Designing a minibinder for a GntR family regulator

The target is a GntR family transcriptional regulator from Alicyclobacillus.

Target sequence: MMAVWLQVDPRSPTPVYQQIVDGIKGAVAAGWLKPGDRLPSVRDLAVSLAINHNTVAKAYQELERSRVIEVVRGRGTFVASPGQRPPDVEERIEKLRDSLRLAWIEAYHLGLAEDEFERMFRQARDAARGAEGKEEM

Starting binder: SILEEIVKEYLPILIKYIEEESKKSDDGDPIMYAREEVKEKLKEKYSRETAYDILAAVLDAYIAQNN

The two are predicted to dock like this:
């Protein structure tokens, strides 16, 4: 059960540290990891995944940079609280808006209709929310 | 390069903090705690994003020395 929300495949073309980043982001978006939940230490996660602890440290650094997790010295590493809004939220939202703009431009050149693109977004959102967790509702 | 000179300045600081955190009798995560200390020092001189760019380079240099 613990391994369900985070698994890595060293044979994947995606770097392992990026798989860890994406997996934790996905688990938070799906509600499997909640704000305030404690994450394993770098050492413990590395043992659990049978990978180099430096790879986990790199992933945790990226997650902290993205404000997905928070490192509290002497206390551990935690899923970031919703009340820890960064000072640059508006900048991050604008970057997100730019990413959506670029995605639509690519969809347009692929010949997708607007409703097809909107449906694609909804499917991606639902997958990230753990639509695969049908047993949980 | 300027980044290489900054890394040379902060890598020994990271190593020192890792050693200090490793001596504490707990289940802590010394590399992450040391990294937080270096991050706070960097933020005294650099913007948040620049501090994270430098910190990533320092961590990569640490990893390279210890592999």
């Amino acid at each position: 059960m613990m391994a369900v929300w985070l698994q890595v495949d060293p044979r994947s073309p995606t770097p392992v540290y990026q798989q860890i980043v994406d997996g934790i982001k996905g688990a938070v978006a799906a509600g499997w990891l909640k704000p305030g939940d404690r994450l394993p230490s770098v050492r413990d996660l590395a043992v659990s995944l049978a990978i180099n602890h430096n790879t986990v440290a790199k992933a945790y650094q990226e997650l902290e940079r993205s404000r997905v997790i928070e490192v509290v010295r002497g206390r551990g590493t935690f899923v970031a609280s919703p009340g820890q809004r960064p000072p640059d939220v508006e900048e991050r939202i604008e970057k997100l808006r730019d990413s959506l703009r670029l995605a639509w431009i690519e969809a347009y050149h692929l010949g997708l209709a607007e409703d097809e693109f909107e449906r694609m977004f909804r499917q991606a959102r639902d997958a990230a929310r753990g639509a695969e967790g049908k047993e949980e509702m | 390069s300027i980044l290489e000179e900054i890394v040379k300045e902060y890598l020994p600081i990271l190593i020192k903090y890792i050693e200090e955190e490793s001596k504490k009798s707990d289940d802590g995560d010394p590399i992450m705690y040391a990294r937080e200390e270096v991050k706070e020092k960097l933020k005294e001189k650099y913007s948040r994003e620049t501090a994270y760019d430098i910190l990533a380079a320092v961590l990569d240099a640490y990893i390279a020395q210890n592999n």

All structures and binding effects here are computed rather than measured, and may be mistaken.

1. What does E21D+E36D+L59W, spread over the binder's three helices, do to the starting design? Result: the predicted effect is neutral, so the start remains the reference, the best design so far. Binder D21 keeps the salt bridge to target R73. The shorter D36 loses target V71 yet stays near the like charge of target E64, while W59 trades target Q61 for N54 and A57.

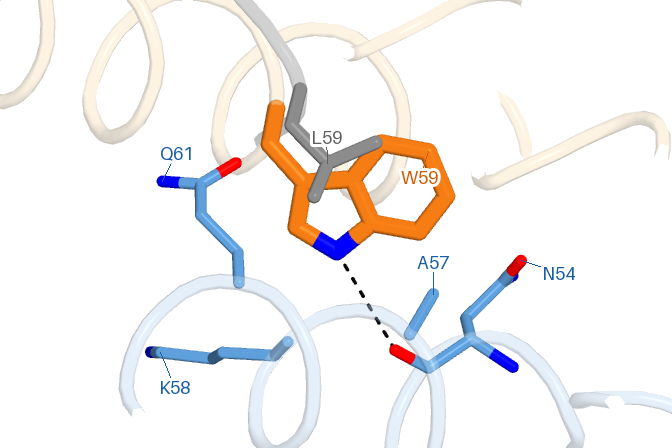
L59W beside target N54, A57, K58 and Q61, with the old side chain gray, the new one orange and target residues blue. Dashes in these pictures mark polar contacts in a single prediction; the description keeps to bonds found in a majority of the models.

2. What if the same glutamates in helices 1 and 2 change instead by E21Y+E36L? Result: the predicted effect is positive, and this becomes the reference. Y21 gives up the salt bridge and only grazes target R73. L36 keeps target V71 and adds packing and a backbone hydrogen bond to R73. Removing an acid near target E64 plausibly helps, though neither mutation is tested alone.

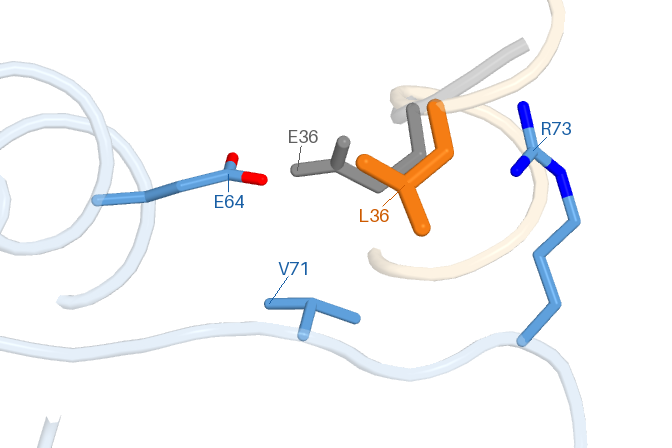
E36L with target E64, V71 and R73.

3. How does G28L+D60Y, in the loop after helix 1 and in helix 3, fare? Result: it is far less likely to bind, by the model, and gives no reliable pose. In the reference, G28 skims target S41, V42 and R43, and D60 forms a salt bridge with target K58. Leucine may crowd the loop, and tyrosine cannot supply the charge.

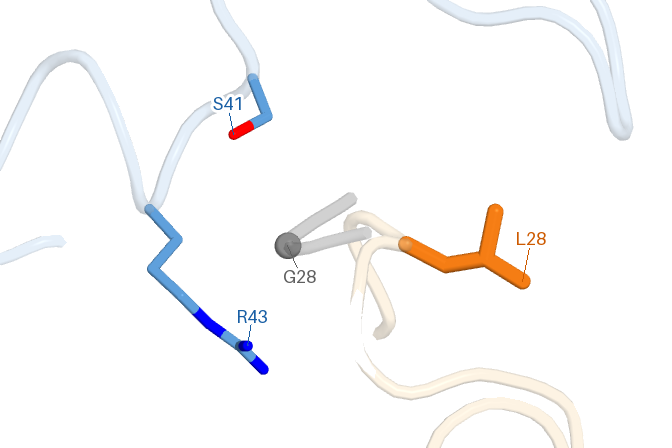
G28L with target S41 and R43.

4. What follows from R35A+L36Q+R48Q, in helices 2 and 3? Result: these mutations are expected to hurt. A35 loses arginine's hydrogen bond to target Q61 and salt bridge to target E64. Q36 still lies against target V71 and R73, but without the backbone hydrogen bond, and Q48 no longer bonds to the backbone of target R65. These losses may outweigh a hydrogen bond gained between binder Y52 and target E64.

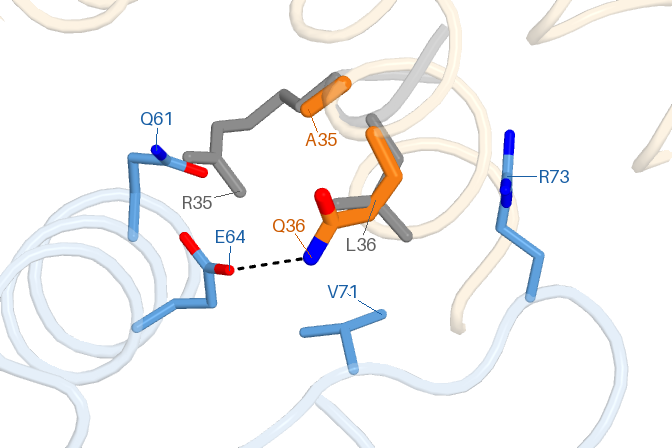
L36Q and R35A with target Q61, E64, V71 and R73.

5. And L36Q+R48W+I63H, in the same helices? Result: the predicted effect is strongly negative, with no dependable placement of the binder. The mutations replace nonpolar side chains resting on target V71, R73 and N54, and the arginine bonded to the backbone of target R65. Which matters most is unclear.

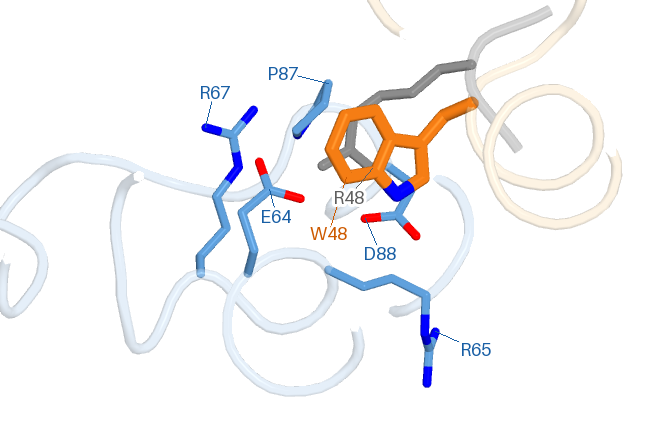
R48W with target E64, R65, R67, P87 and D88.

6. What does Y52E+I63W do in helix 3? Result: it is expected to hurt greatly, and the model cannot settle on a complex. Y52 had rested on target R65, and I63 on target N54. Glutamate removes the ring and puts an acid near target E64, while tryptophan may be too bulky.

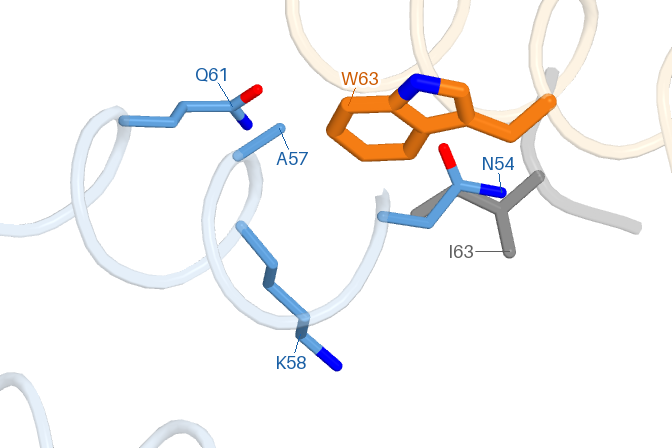
I63W with target N54, A57, K58 and Q61.

7. What about replacing basic residues in helices 2 and 3 with K39F+R48N? Result: binding is much less likely, by the model, and the pose is uncertain. Phenylalanine cannot keep K39's salt bridge to target E64, and asparagine may be too short to reach the backbone of target R65.

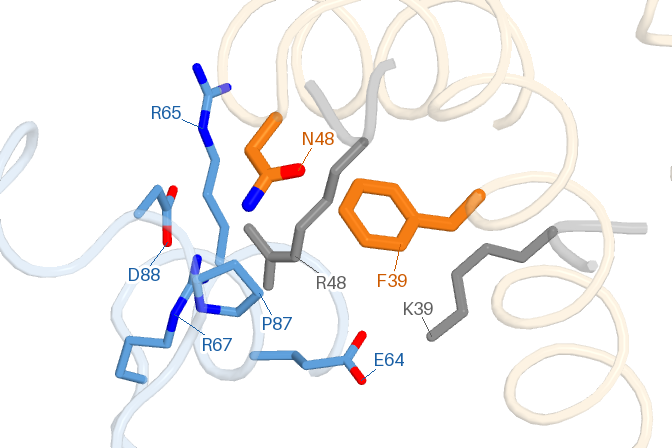
R48N and K39F with target E64, R65, R67, P87 and D88.

8. What happens with A34G+R35L, neighbours in helix 2? Result: the predicted effect is strongly positive, making this the new reference. Position 34 has no lasting target contact before or after. L35 drops arginine's polar bonds but still packs on target Q61. Binder Y33 gains a hydrogen bond to the backbone of target R75, and binder Y52 bonds to and packs against target E64. Leucine may let these tyrosines settle better, though glycine could contribute.

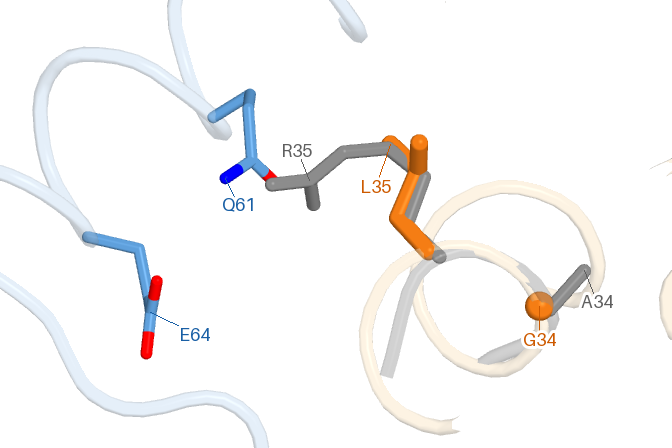
R35L and A34G with target Q61 and E64.

9. How does Y21H+Y52F, in helices 1 and 3, compare? Result: it is less likely to bind, by the model. H21 loses the packing that Y21 now makes on target R73. F52 still lies against target E64 and R65 and adds Q61, but lacks the hydroxyl that bonded to E64. Either loss could be responsible.

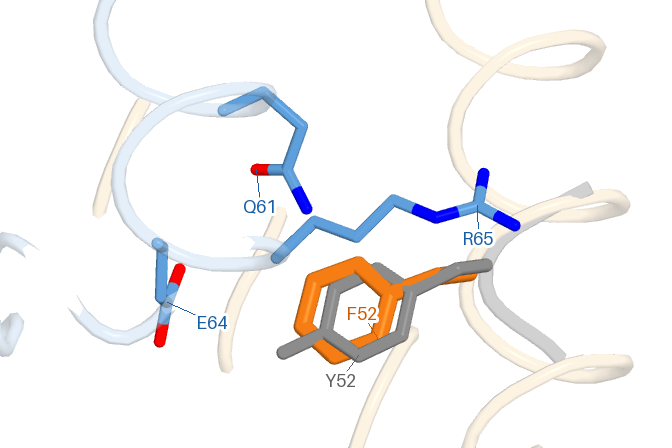
Y52F with target Q61, E64 and R65.

10. What comes of S25N+P30D+A64E, in the binder's loop and helices 2 and 3? Result: the combination is expected to help and is carried forward as the reference. N25 forms a hydrogen bond to the backbone of target G74, where serine had no stable contact, and binder M32 gains packing on target Q61. Binder positions 30 and 64 make no steady contact in either form, so N25 is the likeliest contributor.

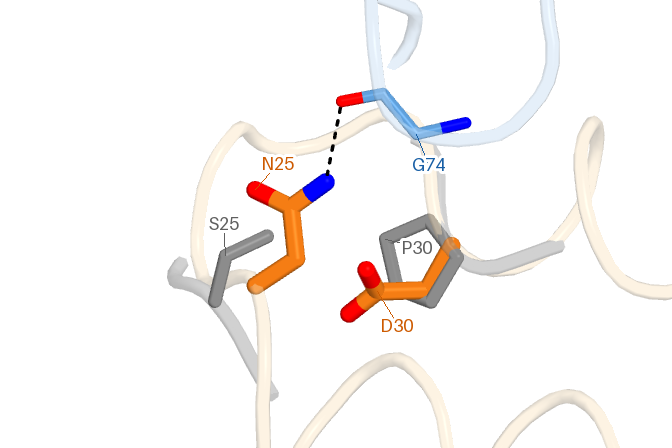
S25N and P30D with target G74.

11. What is the effect of Y21M+E37P+I63M, across all three helices? Result: the prediction is negative. M21 keeps target R73, and M63 keeps target N54 while adding K58. P37, however, loses glutamate's packing and salt bridge with R73, and proline may distort helix 2. Binder N25 also loses its bond to target G74.

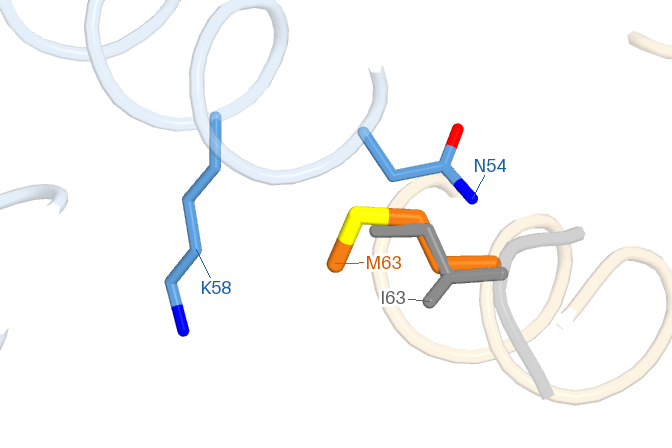
I63M with target N54 and K58.

12. Does K16E+Q65E, adding negative charge to helices 1 and 3, matter? Result: the predicted effect is negligible, and the reference stays. Neither position holds a contact with the target before or after.

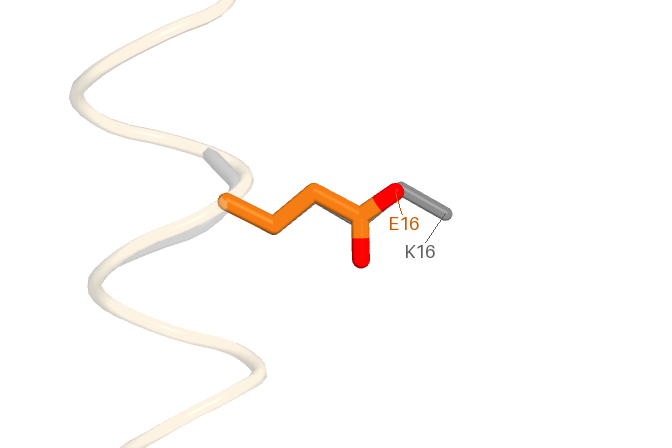
K16E, with the old binder laid onto the new pose and no target residue close enough to draw.

13. What about N25S+M32L, in the loop and helix 2? Result: the pair is expected to hurt. S25 loses the hydrogen bond to target G74. L32 keeps target V42, Y60 and V71 but misses A57 and Q61, suggesting that methionine's longer, flexible chain fills this patch better. Binder D29 also loses its bond to target T77.

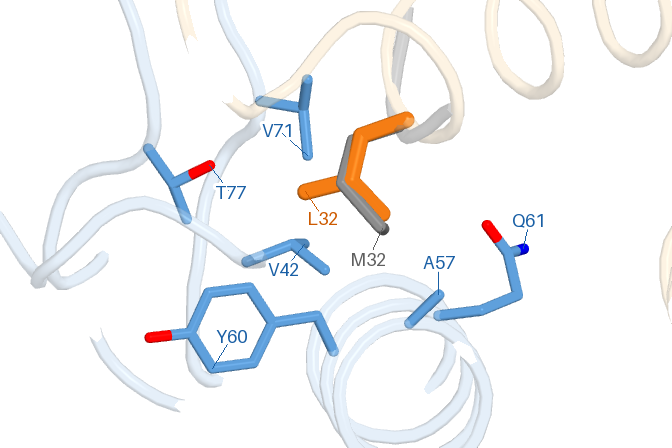
M32L with target V42, A57, Y60, Q61, V71 and T77.

14. How does K23E+Q65E, in helices 1 and 3, fare? Result: binding is about as likely as before, by the model, and the reference is unchanged. Old and new side chains alike make no persistent target contact.

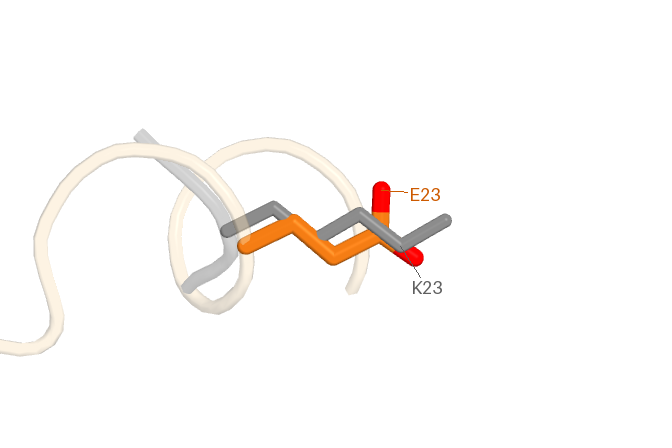
K23E, with no target residue close enough to draw.

15. What does D27N+L55S do in the loop and helix 3? Result: the predicted effect is negative. N27 bonds to the backbone of target G74 but removes an acid that brushed target R38, R43 and R75. S55 swaps packing on target Q61 for a hydrogen bond. Meanwhile binder Y33 and Y52 lose their bonds to target R75 and E64, respectively, which may cost more than the new bonds return.

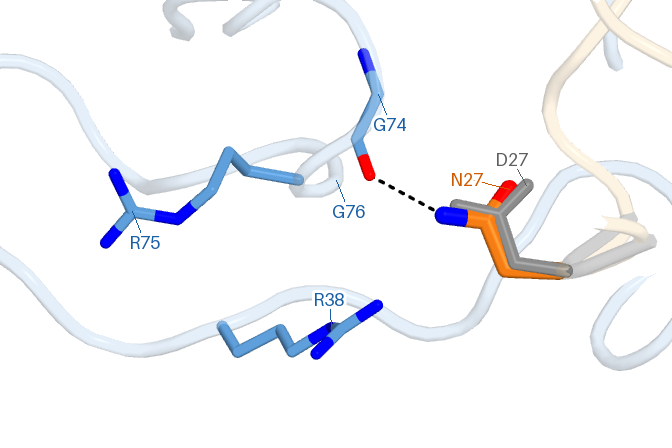
D27N with target R38, G74, R75 and G76.

16. What follows from Y52R+D60H in helix 3? Result: it is expected to hurt badly. R52 loses tyrosine's contacts with target E64 and brings positive charge beside target R65, while H60 loses the salt bridge to target K58. Binder R48 and D53 also lose their bonds to R65, suggesting that the helix's hold loosens.

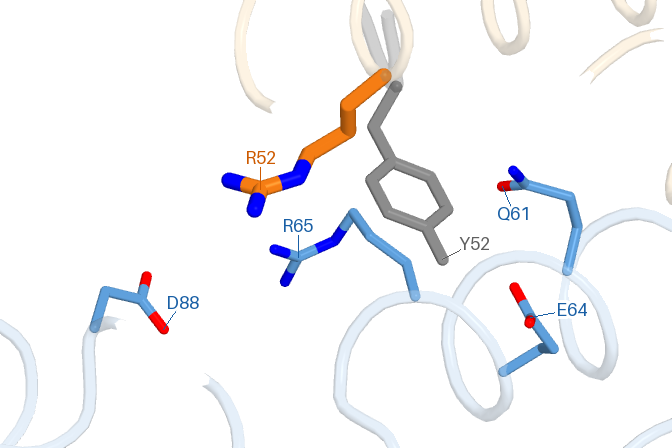
Y52R with target Q61, E64, R65 and D88.

17. How does the loop respond to N25E+D29W? Result: the design is less likely to bind, by the model. E25 hardly reaches target G74. W29 spreads over target L39 to V42, Y60, G76 and T77, but loses aspartate's hydrogen bonds to the V42 backbone and T77. Broader packing apparently fails to replace the loop's polar bonds.

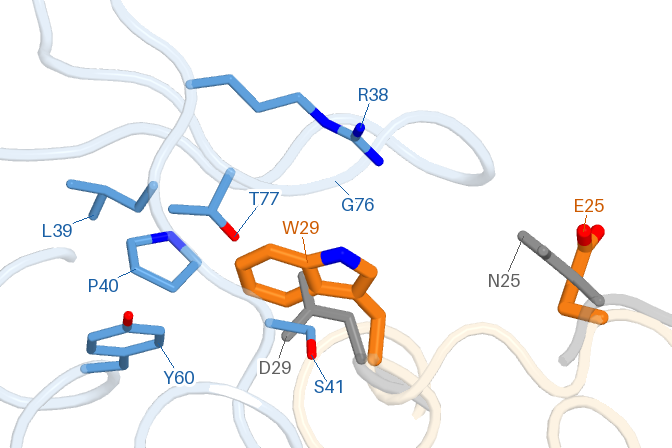
D29W and N25E with target R38, L39, P40, S41, Y60, G76 and T77.

18. What does Y33A+L35Y+I63K, in helices 2 and 3, produce? Result: the predicted effect is strongly negative. Y35 keeps target Q61 and adds a hydrogen bond to target E64, and K63 still rests on target N54. A33, though, loses all of tyrosine's packing and backbone bonds along target V71 to G76, probably the main cost. Binder N25 and D29 lose hydrogen bonds too.

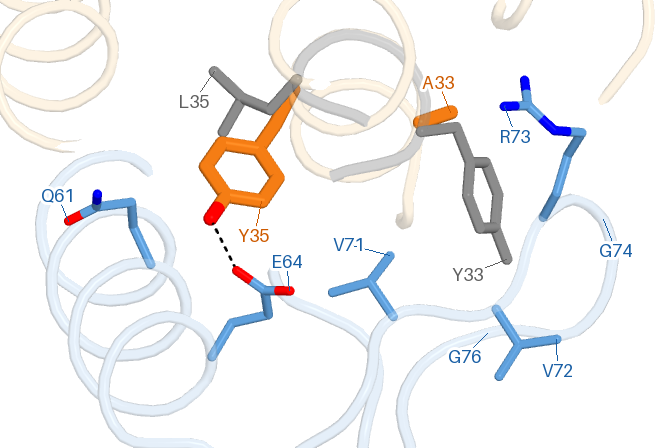
Y33A and L35Y with target Q61, E64 and V71 to G76.

19. And L36F+E40L+Y52W, also in helices 2 and 3? Result: the predicted effect is roughly neutral, leaving the reference in place. F36 covers target V71 as well as R73, and position 40 still only grazes R73. W52 loses the hydrogen bond to target E64 but packs on Q61, E64 and R65. The added packing may offset that bond and the packing lost by binder M32, L35 and E37.

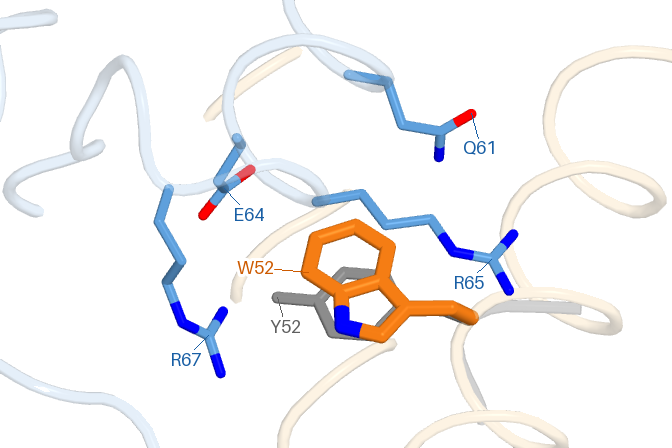
Y52W with target Q61, E64, R65 and R67.

The best design is that of step 10, carrying E21Y+S25N+P30D+A34G+R35L+E36L+A64E. By the model, it is far more likely to bind than the start, and its interface is confidently predicted.

Final binder: SILEEIVKEYLPILIKYIEEYSKKNDDGDDIMYGLLEVKEKLKEKYSRETAYDILAAVLDAYIEQNN

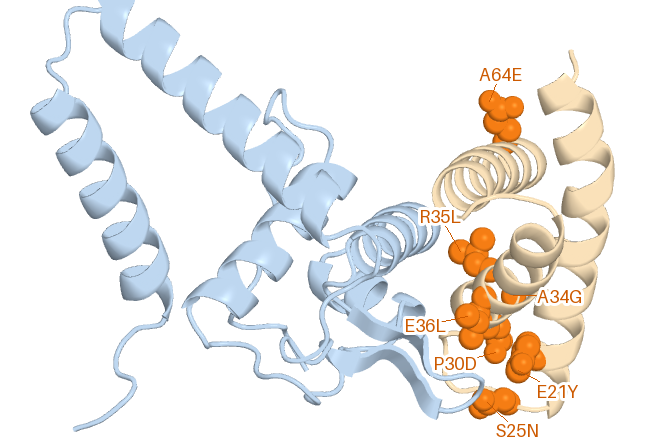
The final complex, with the target pale blue, the binder pale orange and side chains that differ from the start as orange spheres.

The predictions favor a nonpolar centre on binder helix 2: flexible M32 against target V42, A57, Y60, Q61 and V71, leucine at 35 against target Q61, and leucine or phenylalanine at 36 against target R73. Binder Y33 supplies both a ring and hydrogen bonding along target V71 to G76, with Y21 and acidic E37 also meeting R73. In the binder loop, they favor glycine at 28 and short polar side chains, N25 for target G74 and D29 for target V42 and T77.

Along the target helix holding K58 to R65, the predictions favor tyrosine or possibly tryptophan at binder position 52, nonpolar L55 and I63, and R48 reaching the backbone of target R65. Complementary charges complete this face: binder K39 with target E64, binder D53 with target R65, and binder D60 with target K58. They disfavor bulk at binder positions 28 and 29, alanine at 33, proline at 37, either charge at 52, and the loss of those salt bridges, although each inference comes from mutations made in combination.